# Substitutions in a minibinder against the toxin RelE

The target was the addiction module toxin RelE from Enterobacterales.

Target sequence: MSDTFKATLKFKALAKKEWDSLNPSIREKFAKVLKKRAASYEALTMPANRLSLQHNCYKIKLRNDGFRLAYTVTSDDAGNVRVTVTVVAVDRRDEIYEDLNRRLAGK

Starting binder sequence: DDDDDVSEITFYTFYPKTDDPNAYYVLEKYKKKTKSGKLIYRAKLYYYDGNDKEYFLGKKDWPVQ

The two are predicted to dock like this:
């Protein structure tokens, strides 16, 4: 058997509302990045993208668009070959971090 | 429609033993609600060659029971 990796993408309720409200072109850009990162545990958890070690939280930046997306990664097995990626916030760069700690601490 | 409410997205990445060691497949599976209110499952299959070029190989829809 060759290597396989499974990533299940979920959204917290507030993040889903933010995602659904995005301009379709911005949403497509985020979806493309999420799909590429979901190819491996290493790609999902690169230290350069980390926002919180405690919450295993990472960011996607759309530098030219001024938007950011934050997600957490939870391993569903000991080998990190099955993971859940939870999008916790999608917002403009300057606003996304004001609520992030609150969202990460609860639902 | 691609605007429809999409949920429960799962990516399965497969690195086959092939001539191109950097190539891989991604199966994207999700549930979506169409504009008419129907729930369907959709699966899309992609191939990525060693130059990071994406090839869409097809999709399959089926109703949620």

All structures and changes in binding were computational predictions, and none was checked by experiment.

## Aspartate 5 to serine and lysine 17 to leucine

Changing aspartate 5 to serine and lysine 17 to leucine was of interest because predicted binding hardly moved. In the binder's loops, Asp5 had grazed target Lys16, and Lys17 had lacked a steady partner. Ser5 now packed against target Lys10, and Leu17 against target Met1. These contacts brought no evident benefit, so the starting design remained the baseline, the best design so far and the parent of the next mutant.

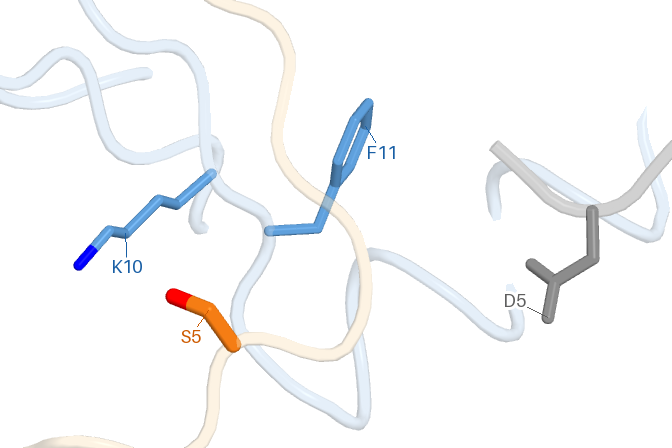
Aspartate 5 (gray) to serine (orange), with target Lys10 and Phe11 (blue) and the old binder laid onto the new pose. Only one of the repeated predictions is pictured each time, with dashes for its possible hydrogen bonds; only those that persist from model to model count as bonds in the text.

## Glutamate 54 to tryptophan

When glutamate 54 was changed to tryptophan, predicted affinity rose. Glu54, in the binder's fourth strand, had formed a salt bridge with Lys35 on a target helix, whereas Trp54 packed against both Lys35 and Lys36 of that helix. Lysine carries its charge at the end of a long hydrocarbon chain, and covering those chains with a broad ring was probably worth more than an exposed charge pair. Trp54 entered the baseline.

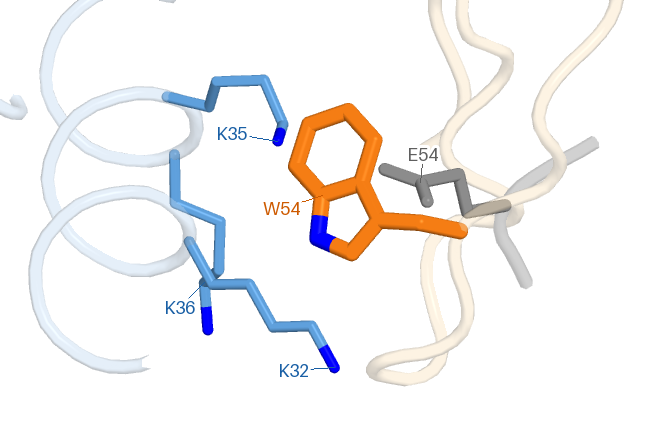
Glutamate 54 to tryptophan, with target Lys32, Lys35 and Lys36.

## Tyrosine 12 to arginine

With tyrosine 12 changed to arginine, the binder was predicted to grip the target far worse. Tyr12, in the binder's first strand, had rested against target Lys6, but the mutant could not be placed on the target with confidence. Replacing an aromatic ring with a positive charge beside a lysine may have exchanged packing for repulsion. The baseline kept Tyr12.

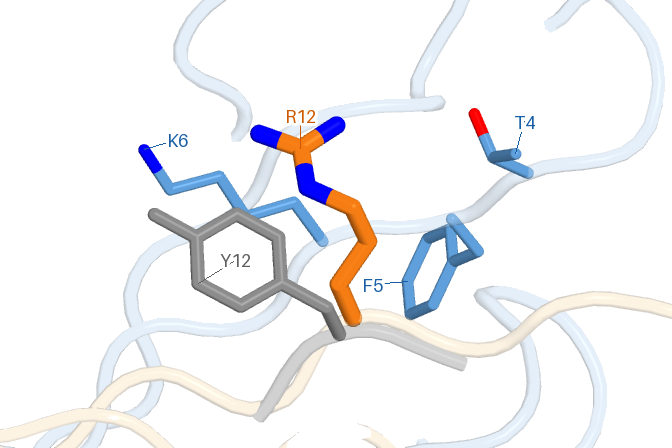
Tyrosine 12 to arginine, with target Thr4, Phe5 and Lys6.

## Valine 6 to aspartate

The computed effect of valine 6 to aspartate on affinity was detrimental. Val6, in the binder's N-terminal loop, had only brushed target Phe11, and Asp6 made no lasting contact. A carboxylate is a poor partner for a phenyl ring, although so light a contact hardly explained the loss. The substitution was discarded.

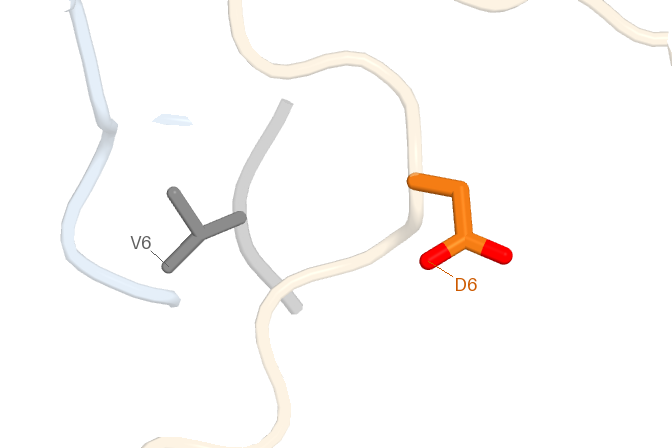
Valine 6 to aspartate, with the old binder laid onto the new pose and no target residue near enough to draw.

## Proline 16 to leucine and tyrosine 24 to lysine

The mutant combining proline 16 to leucine with tyrosine 24 to lysine showed a large loss in predicted affinity. The binder's loop residue Pro16 had lightly touched target Ser2, and its second-strand Tyr24 had packed on target Ala39. No reliable bound arrangement emerged for the mutant. Losing either the rigid proline or the aromatic cover of the alanine could have been responsible, and neither substitution was kept.

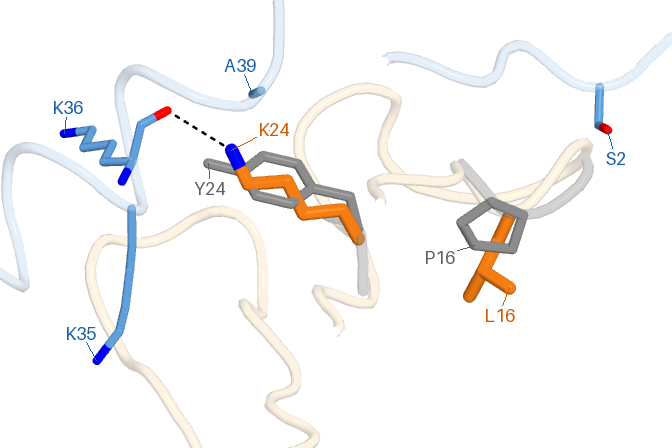
Tyrosine 24 to lysine and proline 16 to leucine, with target Ser2, Lys35, Lys36 and Ala39.

## Serine 7 to tryptophan and proline 16 to leucine

The serine 7 to tryptophan and proline 16 to leucine substitutions together reduced modelled affinity. In the binder's loops, Trp7 lay against target Lys16 as Ser7 had, gaining no new partner, while Leu16 lost the faint contact with target Ser2. Because Leu16 here accompanied a milder loss, binder Lys24 had probably contributed to the previous result. The baseline was unchanged.

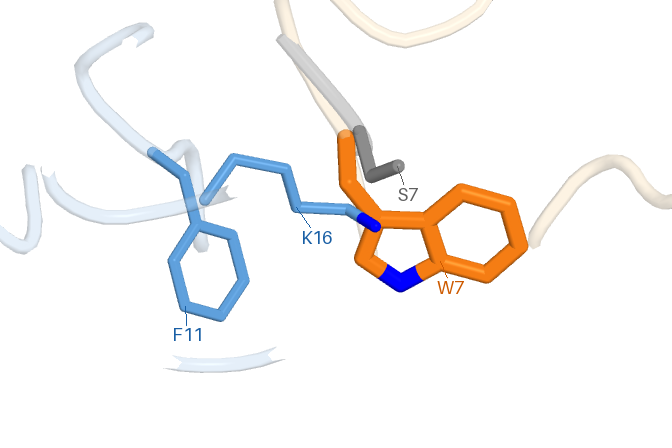
Serine 7 to tryptophan, with target Phe11 and Lys16.

## Serine 7 to phenylalanine and tryptophan 54 to glutamate

Changing serine 7 to phenylalanine and tryptophan 54 to glutamate was of interest because it impaired predicted binding. Binder Phe7 scarcely reached target Lys16, on which the serine had packed. Binder Glu54 recovered its salt bridge with target Lys35, and binder Glu28 also paired with that lysine, but the tryptophan's packing on target Lys35 and Lys36 was gone. This was consistent with packing mattering more than charge pairing there, although Phe7 may have shared the blame. Neither substitution was retained.

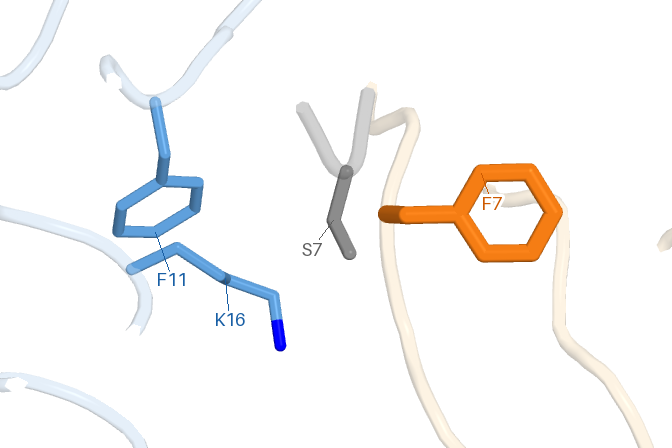
Serine 7 to phenylalanine, with target Phe11 and Lys16.

## Phenylalanine 11 to tryptophan

When the binder's phenylalanine 11 was changed to tryptophan, predicted affinity rose. This first-strand residue had made a backbone hydrogen bond with target Ala7 and packed against target Leu9, Lys35 and Ala38. Trp11 preserved all of these and also reached target Leu34. The larger ring appeared to fill the nonpolar space between the target's strand and helix more completely, and it joined Trp54 in the baseline.

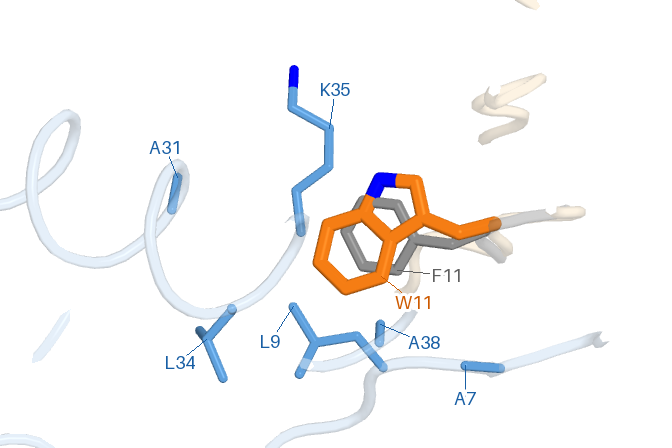
Phenylalanine 11 to tryptophan, with target Ala7, Leu9, Ala31, Leu34, Lys35 and Ala38.

## Isoleucine 9 to valine and tyrosine 12 to tryptophan

With isoleucine 9 changed to valine and tyrosine 12 to tryptophan, the binder was expected to hold the target less well. In its first strand, Val9 kept the backbone hydrogen bond with target Leu9 but lost the isoleucine's packing on that residue. Binder Trp12 rested on target Lys6, as the tyrosine had. The contacts pointed to the shorter valine, though the two effects could not be separated. Both substitutions were dropped.

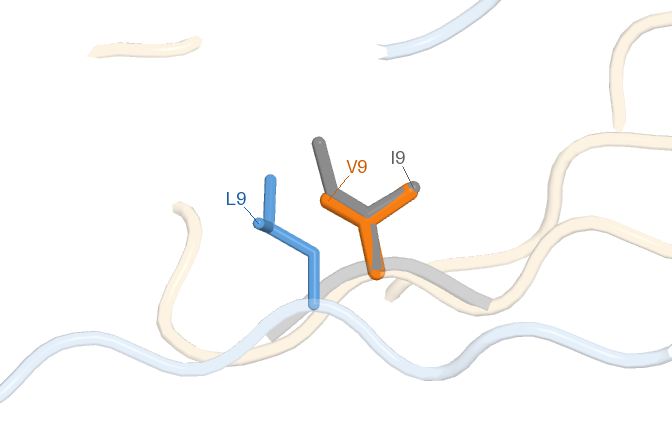
Isoleucine 9 to valine, with target Leu9.

## Tyrosine 12 to threonine

The predicted effect of tyrosine 12 to threonine on affinity was unfavorable. Where binder Tyr12 had packed on target Lys6, Thr12 only skimmed target Phe5 and Lys6. Elsewhere, binder Glu8 gained a salt bridge with target Lys10 and binder Tyr15 a backbone hydrogen bond with target Asp3, while binder Val6 lost its backbone hydrogen bond to target Lys16. Threonine suits strands, but was probably too short to replace the ring. The baseline stood.

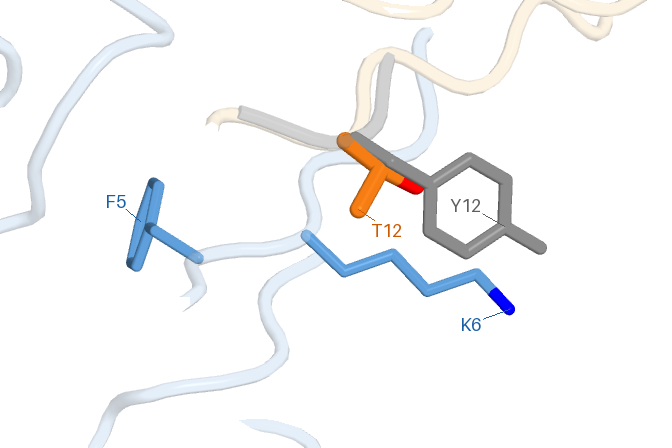
Tyrosine 12 to threonine, with target Phe5 and Lys6.

## Threonine 13 to asparagine

The threonine 13 to asparagine mutant showed a large loss in computed affinity. Thr13, in the binder's first strand, had paired with the backbone of target Phe5 and packed on target Ala39. Asn13 kept the pairing, added hydrogen bonds to the backbone of target Phe5 and Ala38, and packed on Phe5 instead of Ala39. The new bonds may not have repaid the cost of burying an amide and losing a β-branched, strand-favoring residue. Thr13 was retained.

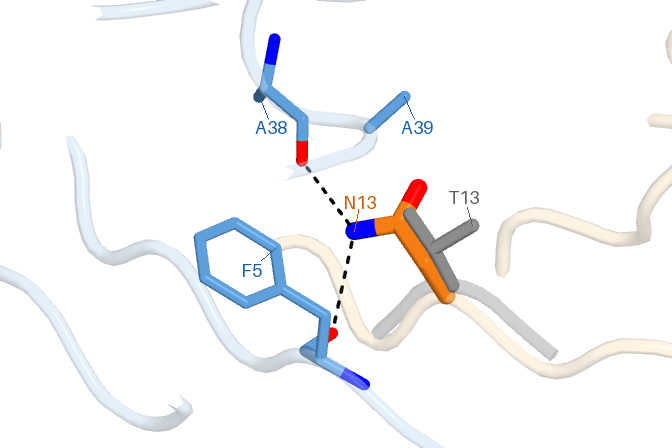
Threonine 13 to asparagine, with target Phe5, Ala38 and Ala39.

## Tryptophan 11 to glutamate

The tryptophan 11 to glutamate substitution sharply reduced predicted affinity. Binder Trp11 had sat among target Leu9, Leu34, Lys35 and Ala38, whereas the mutant had no dependable position on the target. Glutamate would presumably have left this largely nonpolar site underfilled and been costly to strip of water, even with a lysine nearby. The baseline kept Trp11.

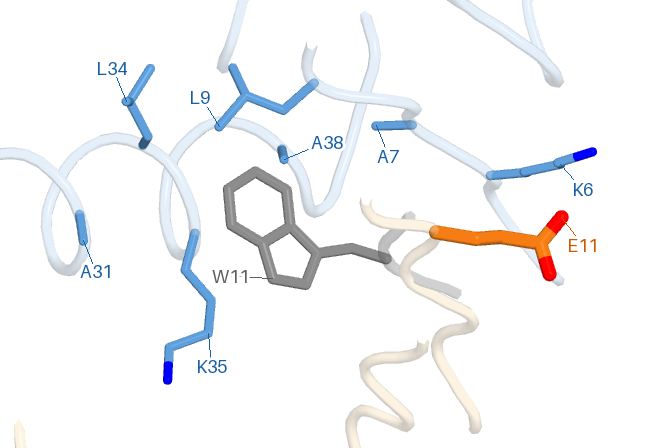
Tryptophan 11 to glutamate, laid onto the earlier design's pose, with target residues including Leu9, Leu34, Lys35 and Ala38.

## Serine 7 to phenylalanine and tyrosine 48 to tryptophan

Changing serine 7 to phenylalanine and tyrosine 48 to tryptophan was of interest because it weakened modelled binding. In this baseline, binder Ser7 had made glancing contacts with target Leu9, Lys10, Phe11 and Lys16, and Phe7 held none of them. In the binder's third strand, Trp48 packed on target Lys36, which Tyr48 had only grazed. However, binder Asp52 lost its salt bridge with that lysine, and binder Val6 its backbone hydrogen bond to target Lys16. The losses apparently outweighed the new packing, and the pair was set aside.

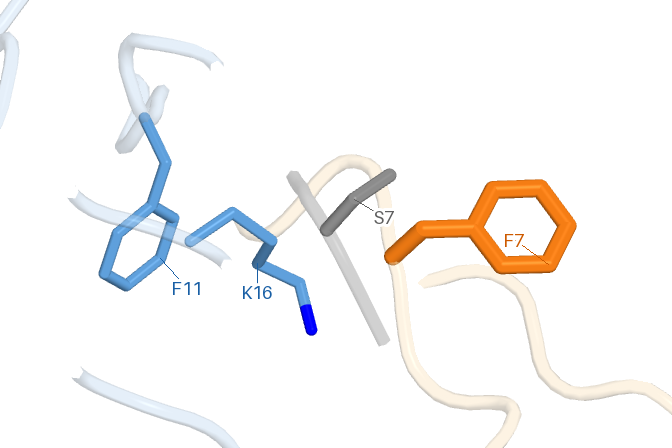
Serine 7 to phenylalanine, with target Phe11 and Lys16.

## Tyrosine 15 to tryptophan and lysine 17 to tryptophan

When tyrosine 15 and lysine 17 were both changed to tryptophan, predicted affinity fell. Tyr15, in the binder's first strand, had hydrogen-bonded to the backbone of target Ala39, whereas Trp15 merely brushed target Asp3 and Ala39. Binder position 17 had no steady partner before or after, and the backbone bond from binder Val6 to target Lys16 disappeared. The added bulk thus found no firm packing, but neither substitution could be blamed alone. The baseline was unchanged.

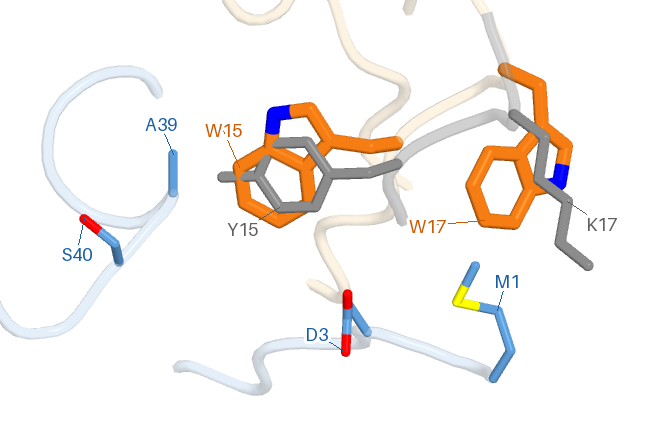
Tyrosine 15 to tryptophan and lysine 17 to tryptophan, with target Met1, Asp3, Ala39 and Ser40.

## Lysine 17 to isoleucine

With lysine 17 changed to isoleucine, the binder was predicted to grip the target much less well, and the complex could not be modelled with confidence. Binder Lys17 had made no persistent contact from its loop, and leucine had been tolerated there in an earlier double mutant, so the contacts did not explain the result. The lysine stayed.

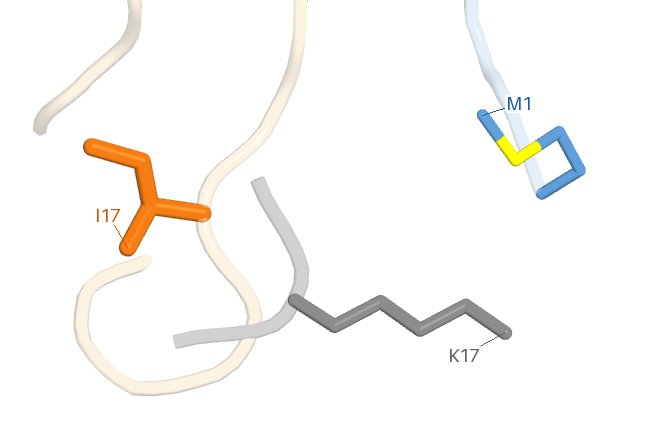
Lysine 17 to isoleucine, laid onto the earlier design's pose, with target Met1.

## Tyrosine 15 to arginine

The expected effect of tyrosine 15 to arginine on affinity was negligible. Binder Arg15 gave up the tyrosine's hydrogen bond to the backbone of target Ala39 and only lightly touched target Asp3, without forming a salt bridge. Either that bond contributed little, or a loose attraction to the aspartate made up for it. The baseline kept Tyr15.

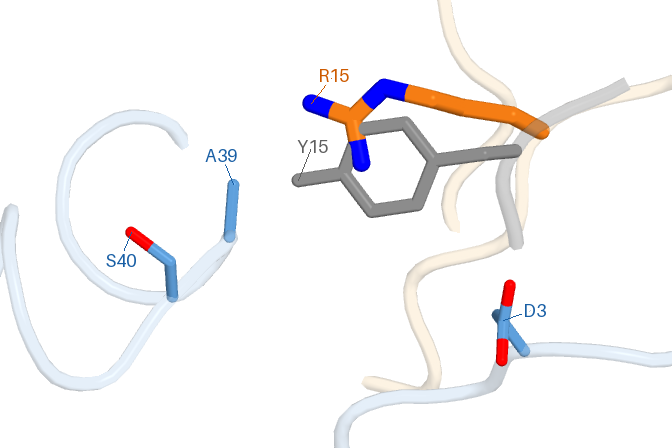
Tyrosine 15 to arginine, with target Asp3, Ala39 and Ser40.

## Tryptophan 11 to lysine

The tryptophan 11 to lysine mutant showed a severe loss in predicted affinity. It lacked the ring that had packed against target Leu9, Leu34, Lys35 and Ala38, and its placement on the target was uncertain. Since both charges had now fared badly at this position, the site seemed to require nonpolar bulk. Trp11 remained in the baseline.

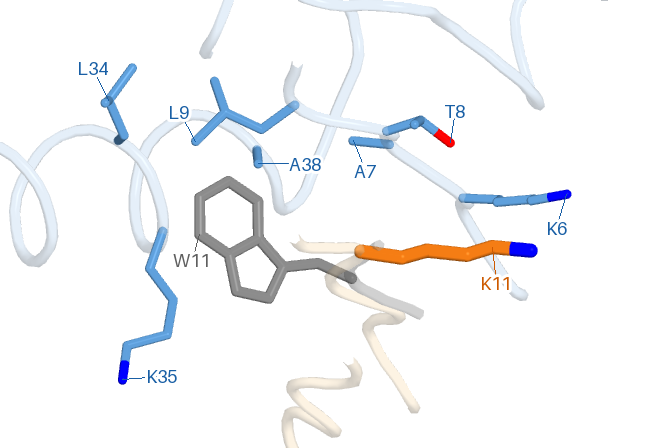
Tryptophan 11 to lysine, laid onto the earlier design's pose, with target residues including Leu9, Leu34, Lys35 and Ala38.

## Tyrosine 24 to aspartate

The tyrosine 24 to aspartate substitution greatly reduced computed affinity. Binder Tyr24 had covered target Ala39, which the short Asp24 scarcely reached. Binder Tyr15 gained a backbone hydrogen bond with target Asp3, while binder Val6 lost its own to target Lys16. Together with the earlier double mutant that placed lysine here, this suggested that the alanine's methyl group was better served by a ring than by a charge. The substitution was rejected.

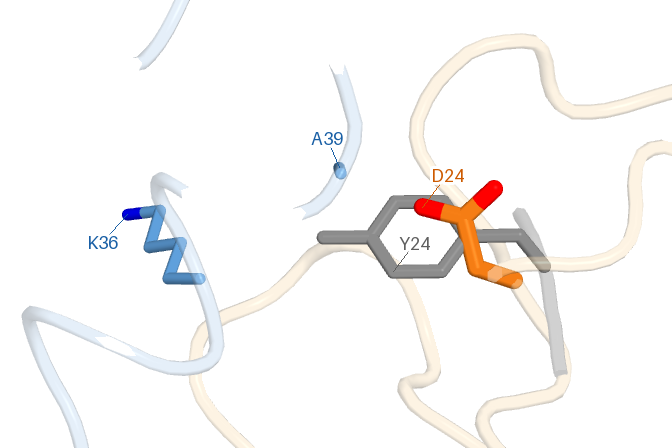
Tyrosine 24 to aspartate, with target Lys36 and Ala39.

## Aspartate 3 to histidine and serine 7 to aspartate

Changing the binder's aspartate 3 to histidine and serine 7 to aspartate was of interest because it improved predicted binding. In the N-terminal loop, His3 made a backbone hydrogen bond to target Trp19, where the aspartate had lacked a steady partner, and Asp7 replaced the serine's glancing contacts with a salt bridge to target Lys16. Binder Asp5 gained a backbone hydrogen bond to target Asp20, although this brought like charges close, and binder Tyr15 paired with the backbone of target Asp3. Charge pairing may have anchored the loop as aromatic residues at position 7 had not, but neither substitution was tested alone. Both were carried forward.

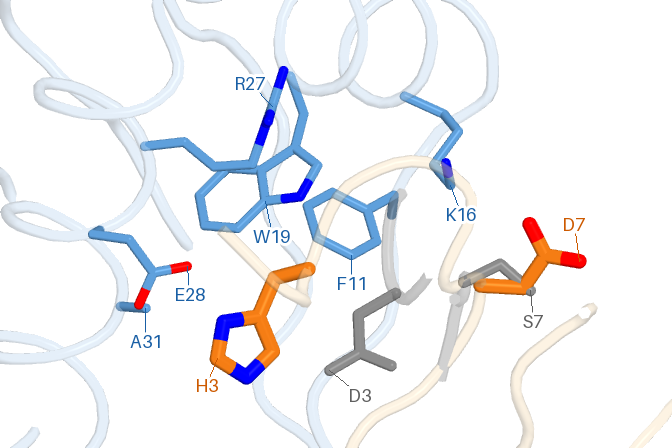
Serine 7 to aspartate and aspartate 3 to histidine, with target residues including Phe11, Lys16, Trp19 and Arg27.

## The resulting design and the preferences of the target

The best design combined aspartate 3 to histidine, serine 7 to aspartate, phenylalanine 11 to tryptophan and glutamate 54 to tryptophan. It was predicted to bind far better than the starting design, and its interface was modelled with confidence.

Final binder sequence: DDHDDVDEITWYTFYPKTDDPNAYYVLEKYKKKTKSGKLIYRAKLYYYDGNDKWYFLGKKDWPVQ

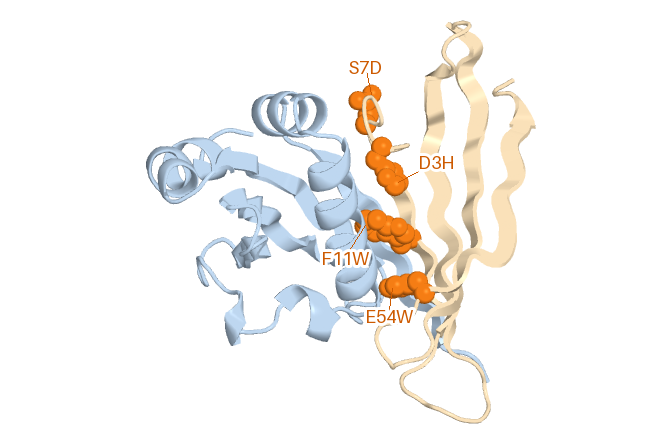
The whole final complex, with the target in pale blue, the binder in pale orange and the side chains that differ from the start as orange spheres.

The predictions favored a binder whose first strand extended the target's sheet, with Ile9, Trp11, Thr13 and Tyr15 pairing through the backbone with target Leu9, Ala7, Phe5 and Asp3, respectively. They favored a large aromatic residue at binder position 11, between the target's strand and helix, and another at position 54, across target Lys35 and Lys36. They also preferred the binder's compact Thr13 and aromatic Tyr24 against target Ala39, its Tyr12 against target Lys6, and probably isoleucine over valine at its position 9. In the binder's N-terminal loop they favored His3 together with Asp7, the latter facing target Lys16, while position 15 tolerated arginine.

The predictions argued against charged residues at binder positions 11 and 24, arginine or threonine at 12, asparagine at 13, aspartate at 6 and, for unclear reasons, isoleucine at 17. Aromatic residues at position 7 also appeared unhelpful, although they were only tested alongside other substitutions. Along the target's strand and helix, extra hydrogen bonds or salt bridges did not make up for lost packing in the models.